Our target is a pectinesterase inhibitor domain-containing protein from Erythranthe guttata: MDDICRQTKNPSLCIAAMNTDPRSRTAALPQLAQITIDTAENTAGQTKIKIHRFVMSEKNPGNRNLYIQCEDLYVDALAALDIAPEDLQQRRYVDLKMKMGLARSGVDRCEAVFMQASPFRKENDFVGILADAVAIMATTLSH

We start from this minibinder: MRRSFRKQLKYLLEKAERRGVDADEAEEIERRALRLSEEEAKEYVKEEFERLGVLQDDFSFAFL

A model of the two together, with the target as the first chain:
């Protein structure tokens, strides 16, 4: 866990995010990757629900459109995260890394839609750092 | 047909419905695609999405 997180852009966030599931402290690398994907998917699912509430409550059409774009990007991230466990189970590590890149791109693009920090910046950073951690684990597993 | 391919198809059709594709048409595309090999289904879905004018971004193609 510590070695994987040290390779990320934010080691302390990575450690905190992985510790959401206490099994991460003792999991072997394949199980740790699975736990990390599941944590990212659960968080992304809750975040999409939050974004949808912003879409429904925003009265300014321009601002509402920004939330709609961000929700569409979370559909993409969630699809990648939902499919990633099969890539891991089948030892398709190149495909797994690609799926994590797609999940990271989705949350980064959601954040980039806003001129300032989005209302979802904490969630975007959380999901993004977990996607990065899984990509690092996929590289390690491929050796 | 792999389970992961079926999941990818489901998410692509969900995006199409969000973009205005009729739910019955999306379901029919799914049924037809699931009867094909994965390679044939990829081409079929690409052709249908082009005809319907939906989702031609990198994310959609990465899933197929």
């Amino acid at each position: 866990m510590d070695d994987i997180c040290r390779q990320t852009k934010n080691p302390s966030l990575c450690i905190a995010a992985m510790n959401t599931d206490p099994r991460s402290r003792t999991a072997a690398l394949p199980q740790l990757a699975q736990i990390t994907i599941d944590t990212a998917e659960n968080t992304a699912g809750q975040t999409k629900i939050k974004i949808h509430r912003f879409v429904m409550s925003e009265k300014n059409p321009g601002n509402r459109n920004l939330y709609i774009q961000c929700e569409d990007l979370y559909v993409d991230a969630l699809a990648a995260l939902d499919i990633a466990p099969e890539d891991l189970q089948q030892r398709r590590y190149v495909d797994l890394k690609m799926k994590m890149g797609l999940a990271r791109s989705g949350v980064d693009r959601c954040e980039a839609v806003f001129m300032q920090a989005s209302p979802f910046r904490k969630e975007n950073d959380f999901v993004g750092i977990l996607a990065d951690a899984v990509a690092i684990m996929a590289t390690t597993l491929s050796h | 047909m792999r389970r992961s391919f079926r999941k990818q198809l489901k998410y692509l059709l969900e995006k199409a419905e969000r973009r205005g594709v009729d739910a019955d048409e999306a379901e029919e595309i799914e049924r037809r695609a699931l009867r094909l090999s994965e390679e044939e289904a990829k081409e079929y879905v690409k052709e249908e999405f082009e005809r319907l004018g939906v989702l031609q971004d990198d994310f959609s193609f990465a899933f197929l």

Every structure and every effect on binding here is computed rather than measured.

## Position 59

Against the target, alanine in place of the binder's Phe59 makes for a worse predicted binder than the starting design, our baseline. This ring in helix 4 has no stable contact with the target, yet without it the binder cannot be placed reliably. The contacts don't explain why.

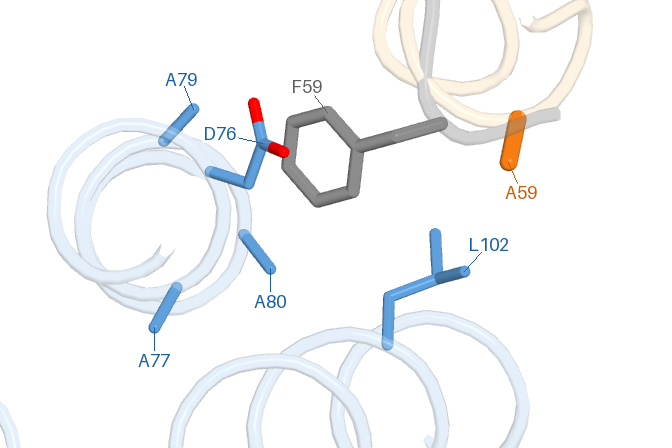
Alanine in place of Phe59, with the old side chain gray, the new one orange, and target residues including Asp76, Ala80 and Leu102 blue. Throughout, dashed lines are the polar contacts of just the one model drawn; the text counts only contacts that most of the models share.

## Position 15

We modify helix 1 with arginine in place of Lys15, and predicted affinity falls. The lysine rests against the target's Val75 and makes a salt bridge with its Asp76, whereas the variant has no dependable binding mode. Arginine keeps the charge, so its bulkier tip may be the difficulty.

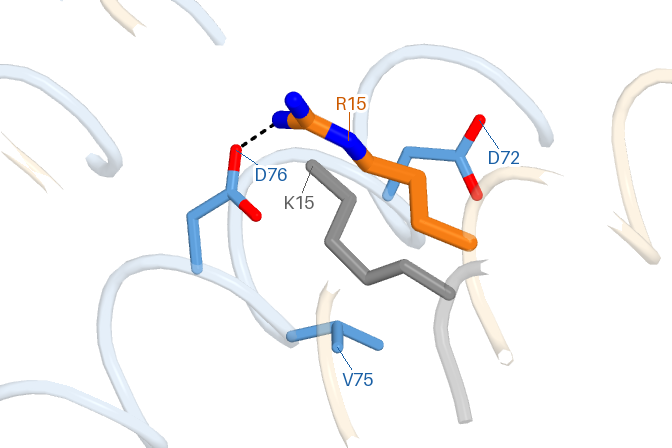
Arginine in place of Lys15, beside target Asp72, Val75 and Asp76.

## Positions 4, 15 and 18

Carrying aspartate in place of Ser4 and asparagine in place of both Lys15 and Arg18, the binder is predicted to bind more weakly than the baseline. Ser4 normally hydrogen-bonds to target Glu86, while Lys15 and Arg18 pair with the target's acidic patch of Glu71, Asp72 and Asp76. The variant's placement is uncertain. Adding an acid and removing bases plausibly suits this negative surface poorly, but we can't blame any single substitution.

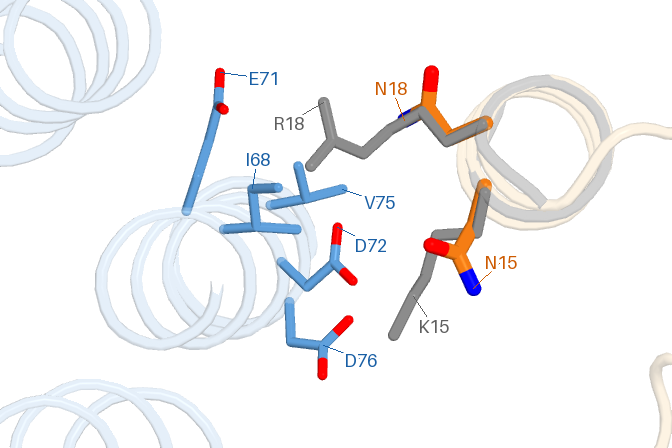
Asparagine in place of Lys15 and Arg18, overlaid on the baseline pose near target Glu71, Asp72 and Asp76.

## Positions 4, 11 and 19

Next come glutamate in place of Ser4, phenylalanine in place of Tyr11 and alanine in place of Arg19; relative to the baseline, predicted binding deteriorates. In the baseline, Tyr11 hydrogen-bonds to target Asp82, and Arg19 pairs with target Asp72. Their replacements can do neither, and the new glutamate might repel target Glu86. With no trustworthy structure for the variant, that remains conjecture.

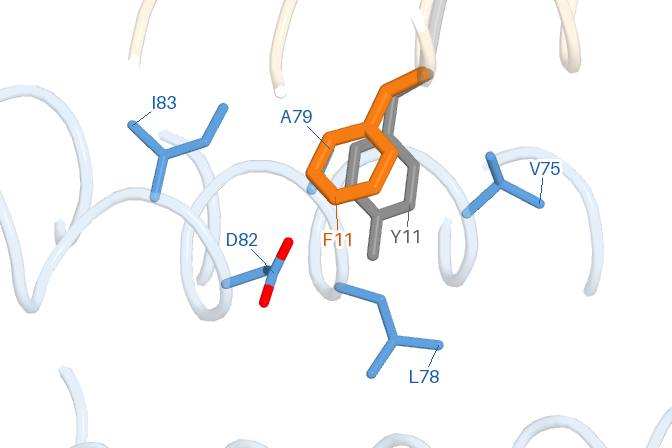
Phenylalanine in place of Tyr11, overlaid on the baseline pose near target Val75, Ala79 and Asp82.

## Position 7

Leucine in place of Lys7 makes for an essentially unchanged binder in the prediction. The lysine touches the target's Ile83 and forms a salt bridge with its Asp82, while leucine simply leans on Asp82. That bridge appears to contribute little, as is common for charge pairs exposed to water. We keep the baseline.

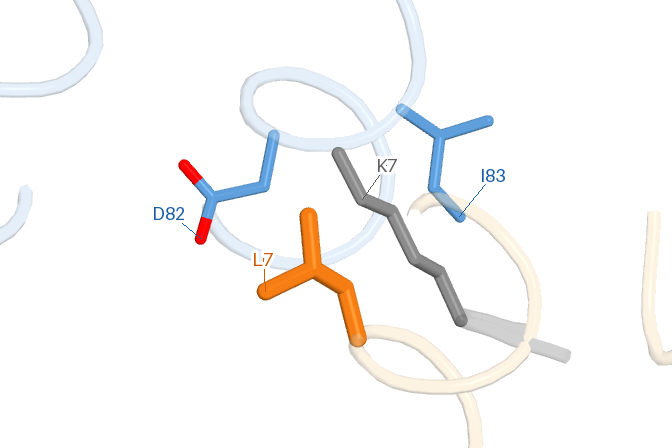
Leucine in place of Lys7, beside target Asp82 and Ile83.

## Positions 11, 15 and 19

We put phenylalanine in place of Tyr11, tyrosine in place of Lys15 and asparagine in place of Arg19, and predicted affinity holds about steady. The binder sits differently, though. Its ring at position 11 leaves target Asp82 and lies against Ala79, Ala80, Ile83, Lys99 and Leu102. Tyr15 meets target Asp76 and Leu102, and Asn19 hydrogen-bonds to that same aspartate. New packing may offset the lost salt bridges, but the baseline stays.

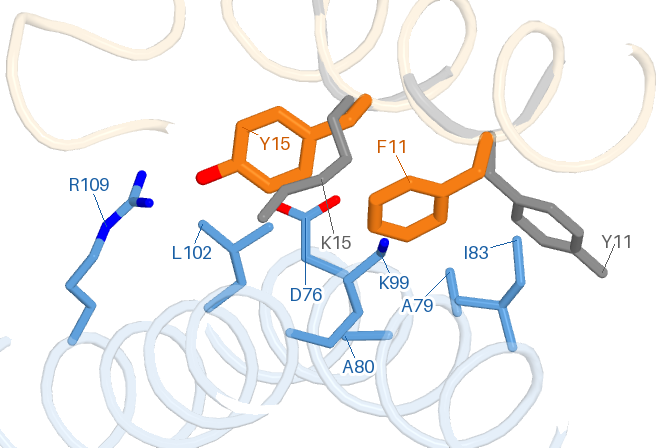
Phenylalanine in place of Tyr11 and tyrosine in place of Lys15, with the old binder overlaid on the new pose near target Asp76, Ile83 and Leu102.

## Positions 7, 15 and 63

With arginine in place of Lys7, tyrosine in place of Lys15 and valine in place of Phe63, the modelled interaction is weaker than the baseline's. The lysines ordinarily pair with target Asp82 and Asp76, and Phe63 covers target Ala79, Ala80 and Ile83. No clear arrangement emerges for the variant. Lost charge at position 15 or lost bulk at 63 could matter, but the effects are entangled.

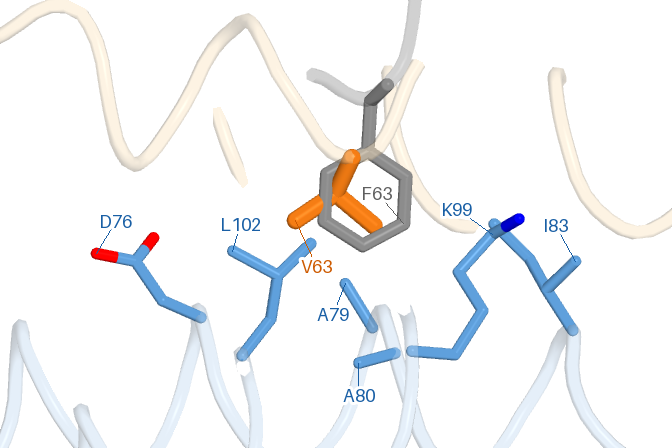
Valine in place of Phe63, near target Ala79, Ala80 and Ile83.

## Position 18

Now take lysine in place of Arg18; relative to the baseline, computed binding deteriorates. The arginine lies along target Glu71 and Asp72 and forms salt bridges with them, while the lysine variant finds no convincing fit. Positive charge alone is apparently not what this position needs.

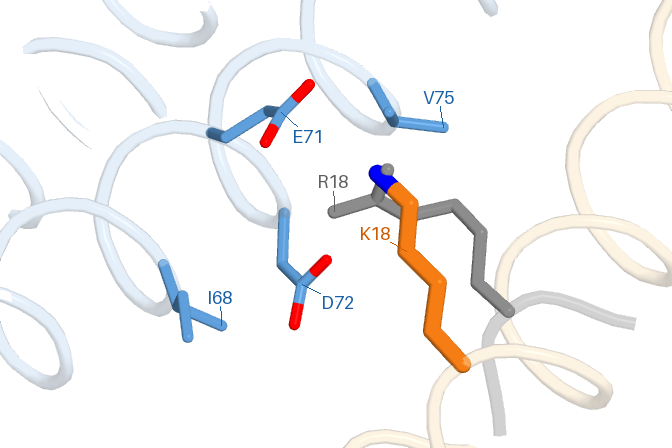
Lysine in place of Arg18, near target Ile68, Glu71 and Asp72.

## Positions 4, 19 and 63

Threonine in place of Ser4, with leucine in place of both Arg19 and Phe63, makes for a worse predicted binder. Together they alter a hydrogen-bonding partner of target Glu86, remove a charge facing target Asp72, and shrink the side chain over target Ile83. The resulting complex is too uncertain to tell us which matters.

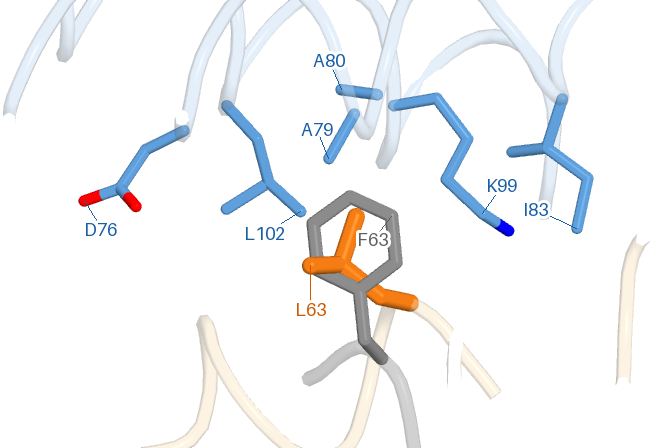
Leucine in place of Phe63, near target Ala79, Ala80 and Ile83.

## Position 59 again

We modify the binder with lysine in place of Phe59, and its expected affinity falls. As with alanine, replacing a ring that has no persistent target contact leaves the binding mode in doubt. Perhaps the ring supports helix 4, though the baseline's contacts offer no explanation.

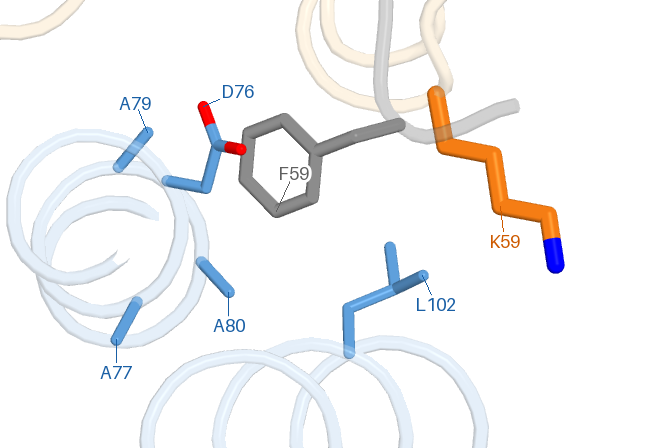
Lysine in place of Phe59, near target Asp76, Ala80 and Leu102.

## Position 18 again

Carrying leucine in place of Arg18, the binder forms a far stronger predicted interaction than the baseline does. Leucine gives up the salt bridges but still nestles against target Glu71 and Asp72. Elsewhere, the binder's Tyr11 gains contact with target Val75, and Lys15 hydrogen-bonds to the backbone of target Asp72. Like charges separate at binder Arg2 and target Arg92, although binder Glu14 now approaches target Glu71.

Acidic side chains have carbon stems, and a compact nonpolar residue may fit against these better than flexible arginine or lysine. This variant becomes our baseline.

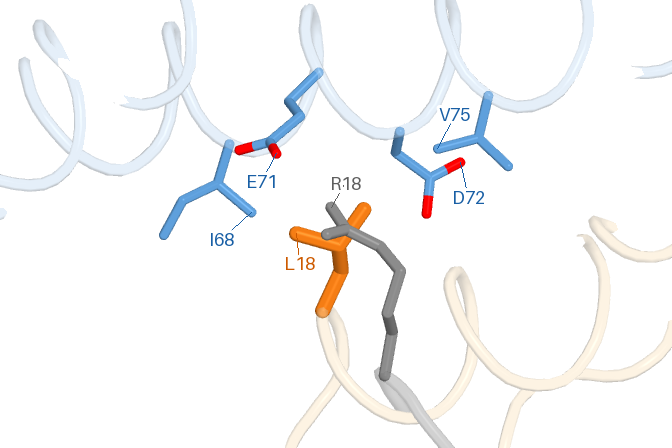
Leucine in place of Arg18, near target Ile68, Glu71, Asp72 and Val75.

## Position 11

Next is asparagine in place of Tyr11; relative to the new baseline, predicted binding deteriorates sharply. The tyrosine spreads over target Val75, Leu78, Ala79 and Asp82, hydrogen-bonding to the last. With asparagine, the binder has no well-defined position. A small polar side chain probably cannot cover this largely nonpolar patch.

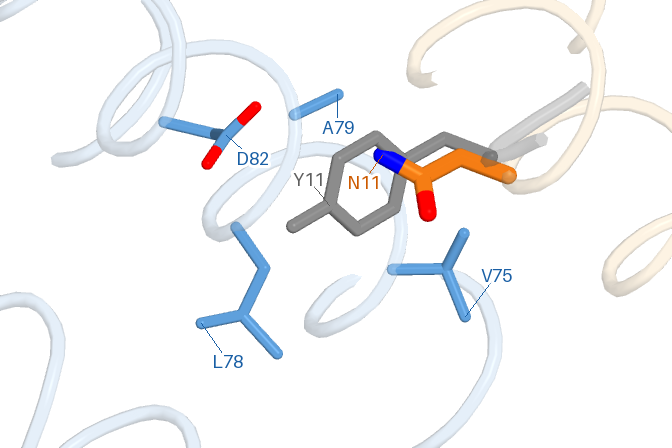
Asparagine in place of Tyr11, beside target Val75, Leu78, Ala79 and Asp82.

## Positions 11, 60 and 63

Phenylalanine in place of both Tyr11 and Ser60, with asparagine in place of Phe63, makes for a better predicted binder. Phe11 covers the same patch without the hydrogen bond. Phe60 reaches target Asp76 and Ala79, where serine made no lasting contact. Phe63 has no consistent contact in this baseline, and Asn63 only grazes target Ile83 and Lys99.

The binder also shifts, so that its Gln8 hydrogen-bonds to target Asp82 and the backbone of Ala79, while its Asp57 nears the like charge of target Asp76. We can't divide the credit from this variant alone, and all three substitutions enter the baseline.

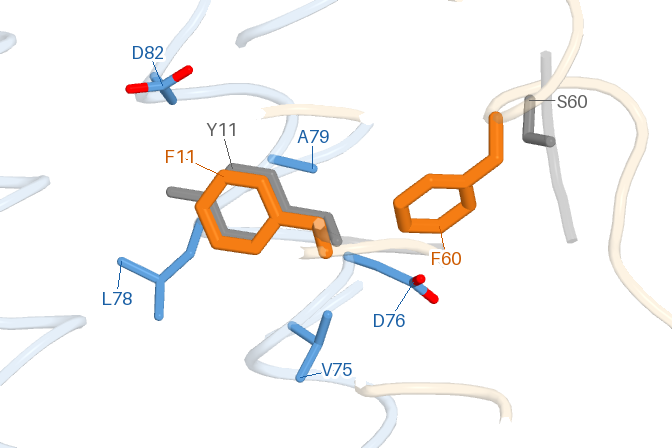
Phenylalanine in place of Tyr11 and Ser60, near target Val75, Asp76, Leu78, Ala79 and Asp82.

## Position 11 again

We put tyrosine back in place of Phe11, and predicted affinity falls. The ring touches the same target residues, but its hydroxyl does not recover the bond to Asp82. The binder's Phe59, which by now rests on target Ala80, loses that contact, although Ser4 gains a hydrogen bond to target Glu86 and Gln8 settles against target Ala79. So phenylalanine itself helps in this setting, perhaps because an unpartnered hydroxyl is costly to bury. We keep Phe11.

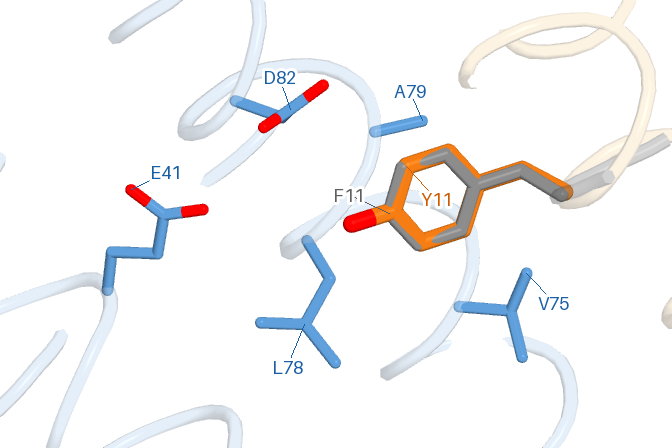
Tyrosine in place of Phe11, near target Val75, Leu78, Ala79 and Asp82.

## Positions 7, 11 and 60

With leucine in place of Lys7, tyrosine in place of Phe11 and glutamate in place of Phe60, the computed interaction is far weaker than the baseline's. No credible complex emerges. The variant removes the charge paired with target Asp82, restores the hydroxyl we just examined, and swaps a ring beside target Asp76 for an acid. Repulsion there is plausible, but is not tested separately.

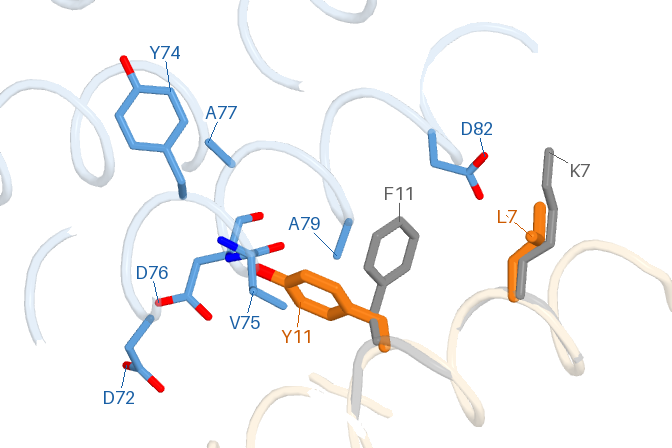
Tyrosine in place of Phe11 and leucine in place of Lys7, overlaid on the baseline pose near target Val75, Ala79 and Asp82.

## Position 61

Now consider lysine in place of Phe61; relative to the baseline, predicted binding deteriorates severely. Phe61 makes no sustained contact with the target, so the contacts don't explain why the variant's placement becomes unreliable. The ring may help hold helix 4 against the rest of the binder.

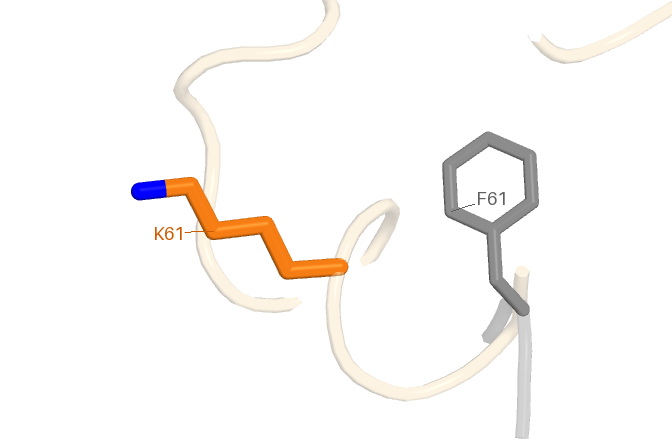
Lysine in place of Phe61, overlaid on the baseline pose, with no target residue near enough to draw.

## Position 14

Tyrosine in place of Glu14 makes for a better predicted binder. The glutamate touches target Val75 and pairs with target Lys48, but sits near the negative charge of target Glu71. Tyrosine hydrogen-bonds to the target's Lys48, His52 and Glu71, and lies against Lys48, Glu71 and Val75. It probably helps by relieving repulsion while adding a broad contact surface.

Elsewhere, the binder's Gln8 gains packing against target Ala79 and Ile83, and Lys15 loses its hydrogen bond and salt bridge to target Asp72. Binder Asp57 moves clear of target Asp76, while binder Asp58 approaches target Asp72. We keep this substitution.

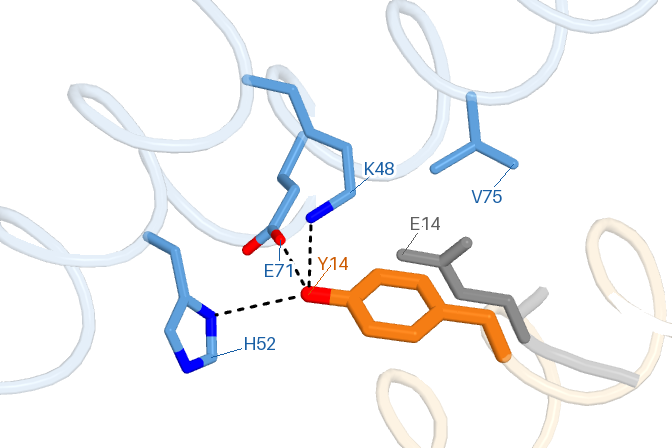
Tyrosine in place of Glu14, beside target Lys48, His52, Glu71 and Val75.

## What this target wants

That last variant is our best overall, predicted to bind far better than the start. It carries Phe11, Tyr14, Leu18, Phe60 and Asn63: MRRSFRKQLKFLLYKAELRGVDADEAEEIERRALRLSEEEAKEYVKEEFERLGVLQDDFFFANL

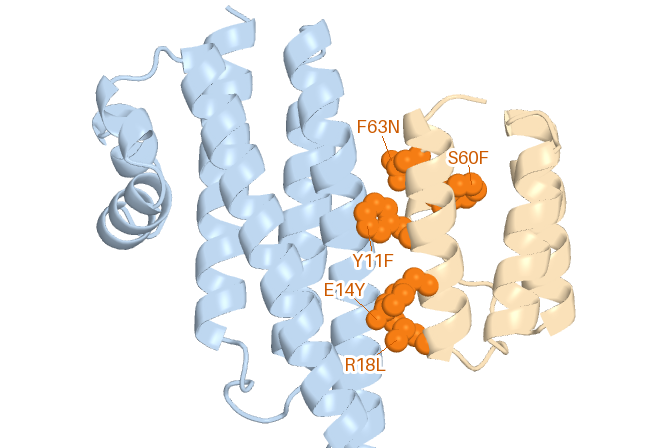
The whole final complex, with the target pale blue, the binder pale orange, and side chains that differ from the start as orange spheres.

The predictions favor an interface carried mainly by the binder's helix 1. Position 11 wants an aromatic ring over target Val75, Leu78 and Ala79, with phenylalanine preferred in the later pose. Position 14 favors tyrosine, which can both pack and hydrogen-bond around target Lys48, His52 and Glu71. Position 18 favors leucine over arginine or lysine, even though it faces acids.

Around these, the binder's Lys7, Lys15 and Arg19 pair with target Asp82, Asp76 and Asp72 respectively, and Gln8 adds hydrogen bonds. In the starting design, Lys7 looks replaceable, while position 15 prefers lysine to arginine.

In helix 4, the predictions favor keeping the phenylalanines. In the final model, Phe59 lies across target Asp76, Ala79, Ala80, Ile83, Lys99 and Leu102, with the binder's terminal Leu64 also touching Ile83. Phe60 and Phe61 are not among the final contacts, so any help from them may be indirect.

The things to avoid, on these predictions, are a small polar residue at position 11, acids facing the target's acidic patch, and removing a ring merely because it seems to touch nothing on the target.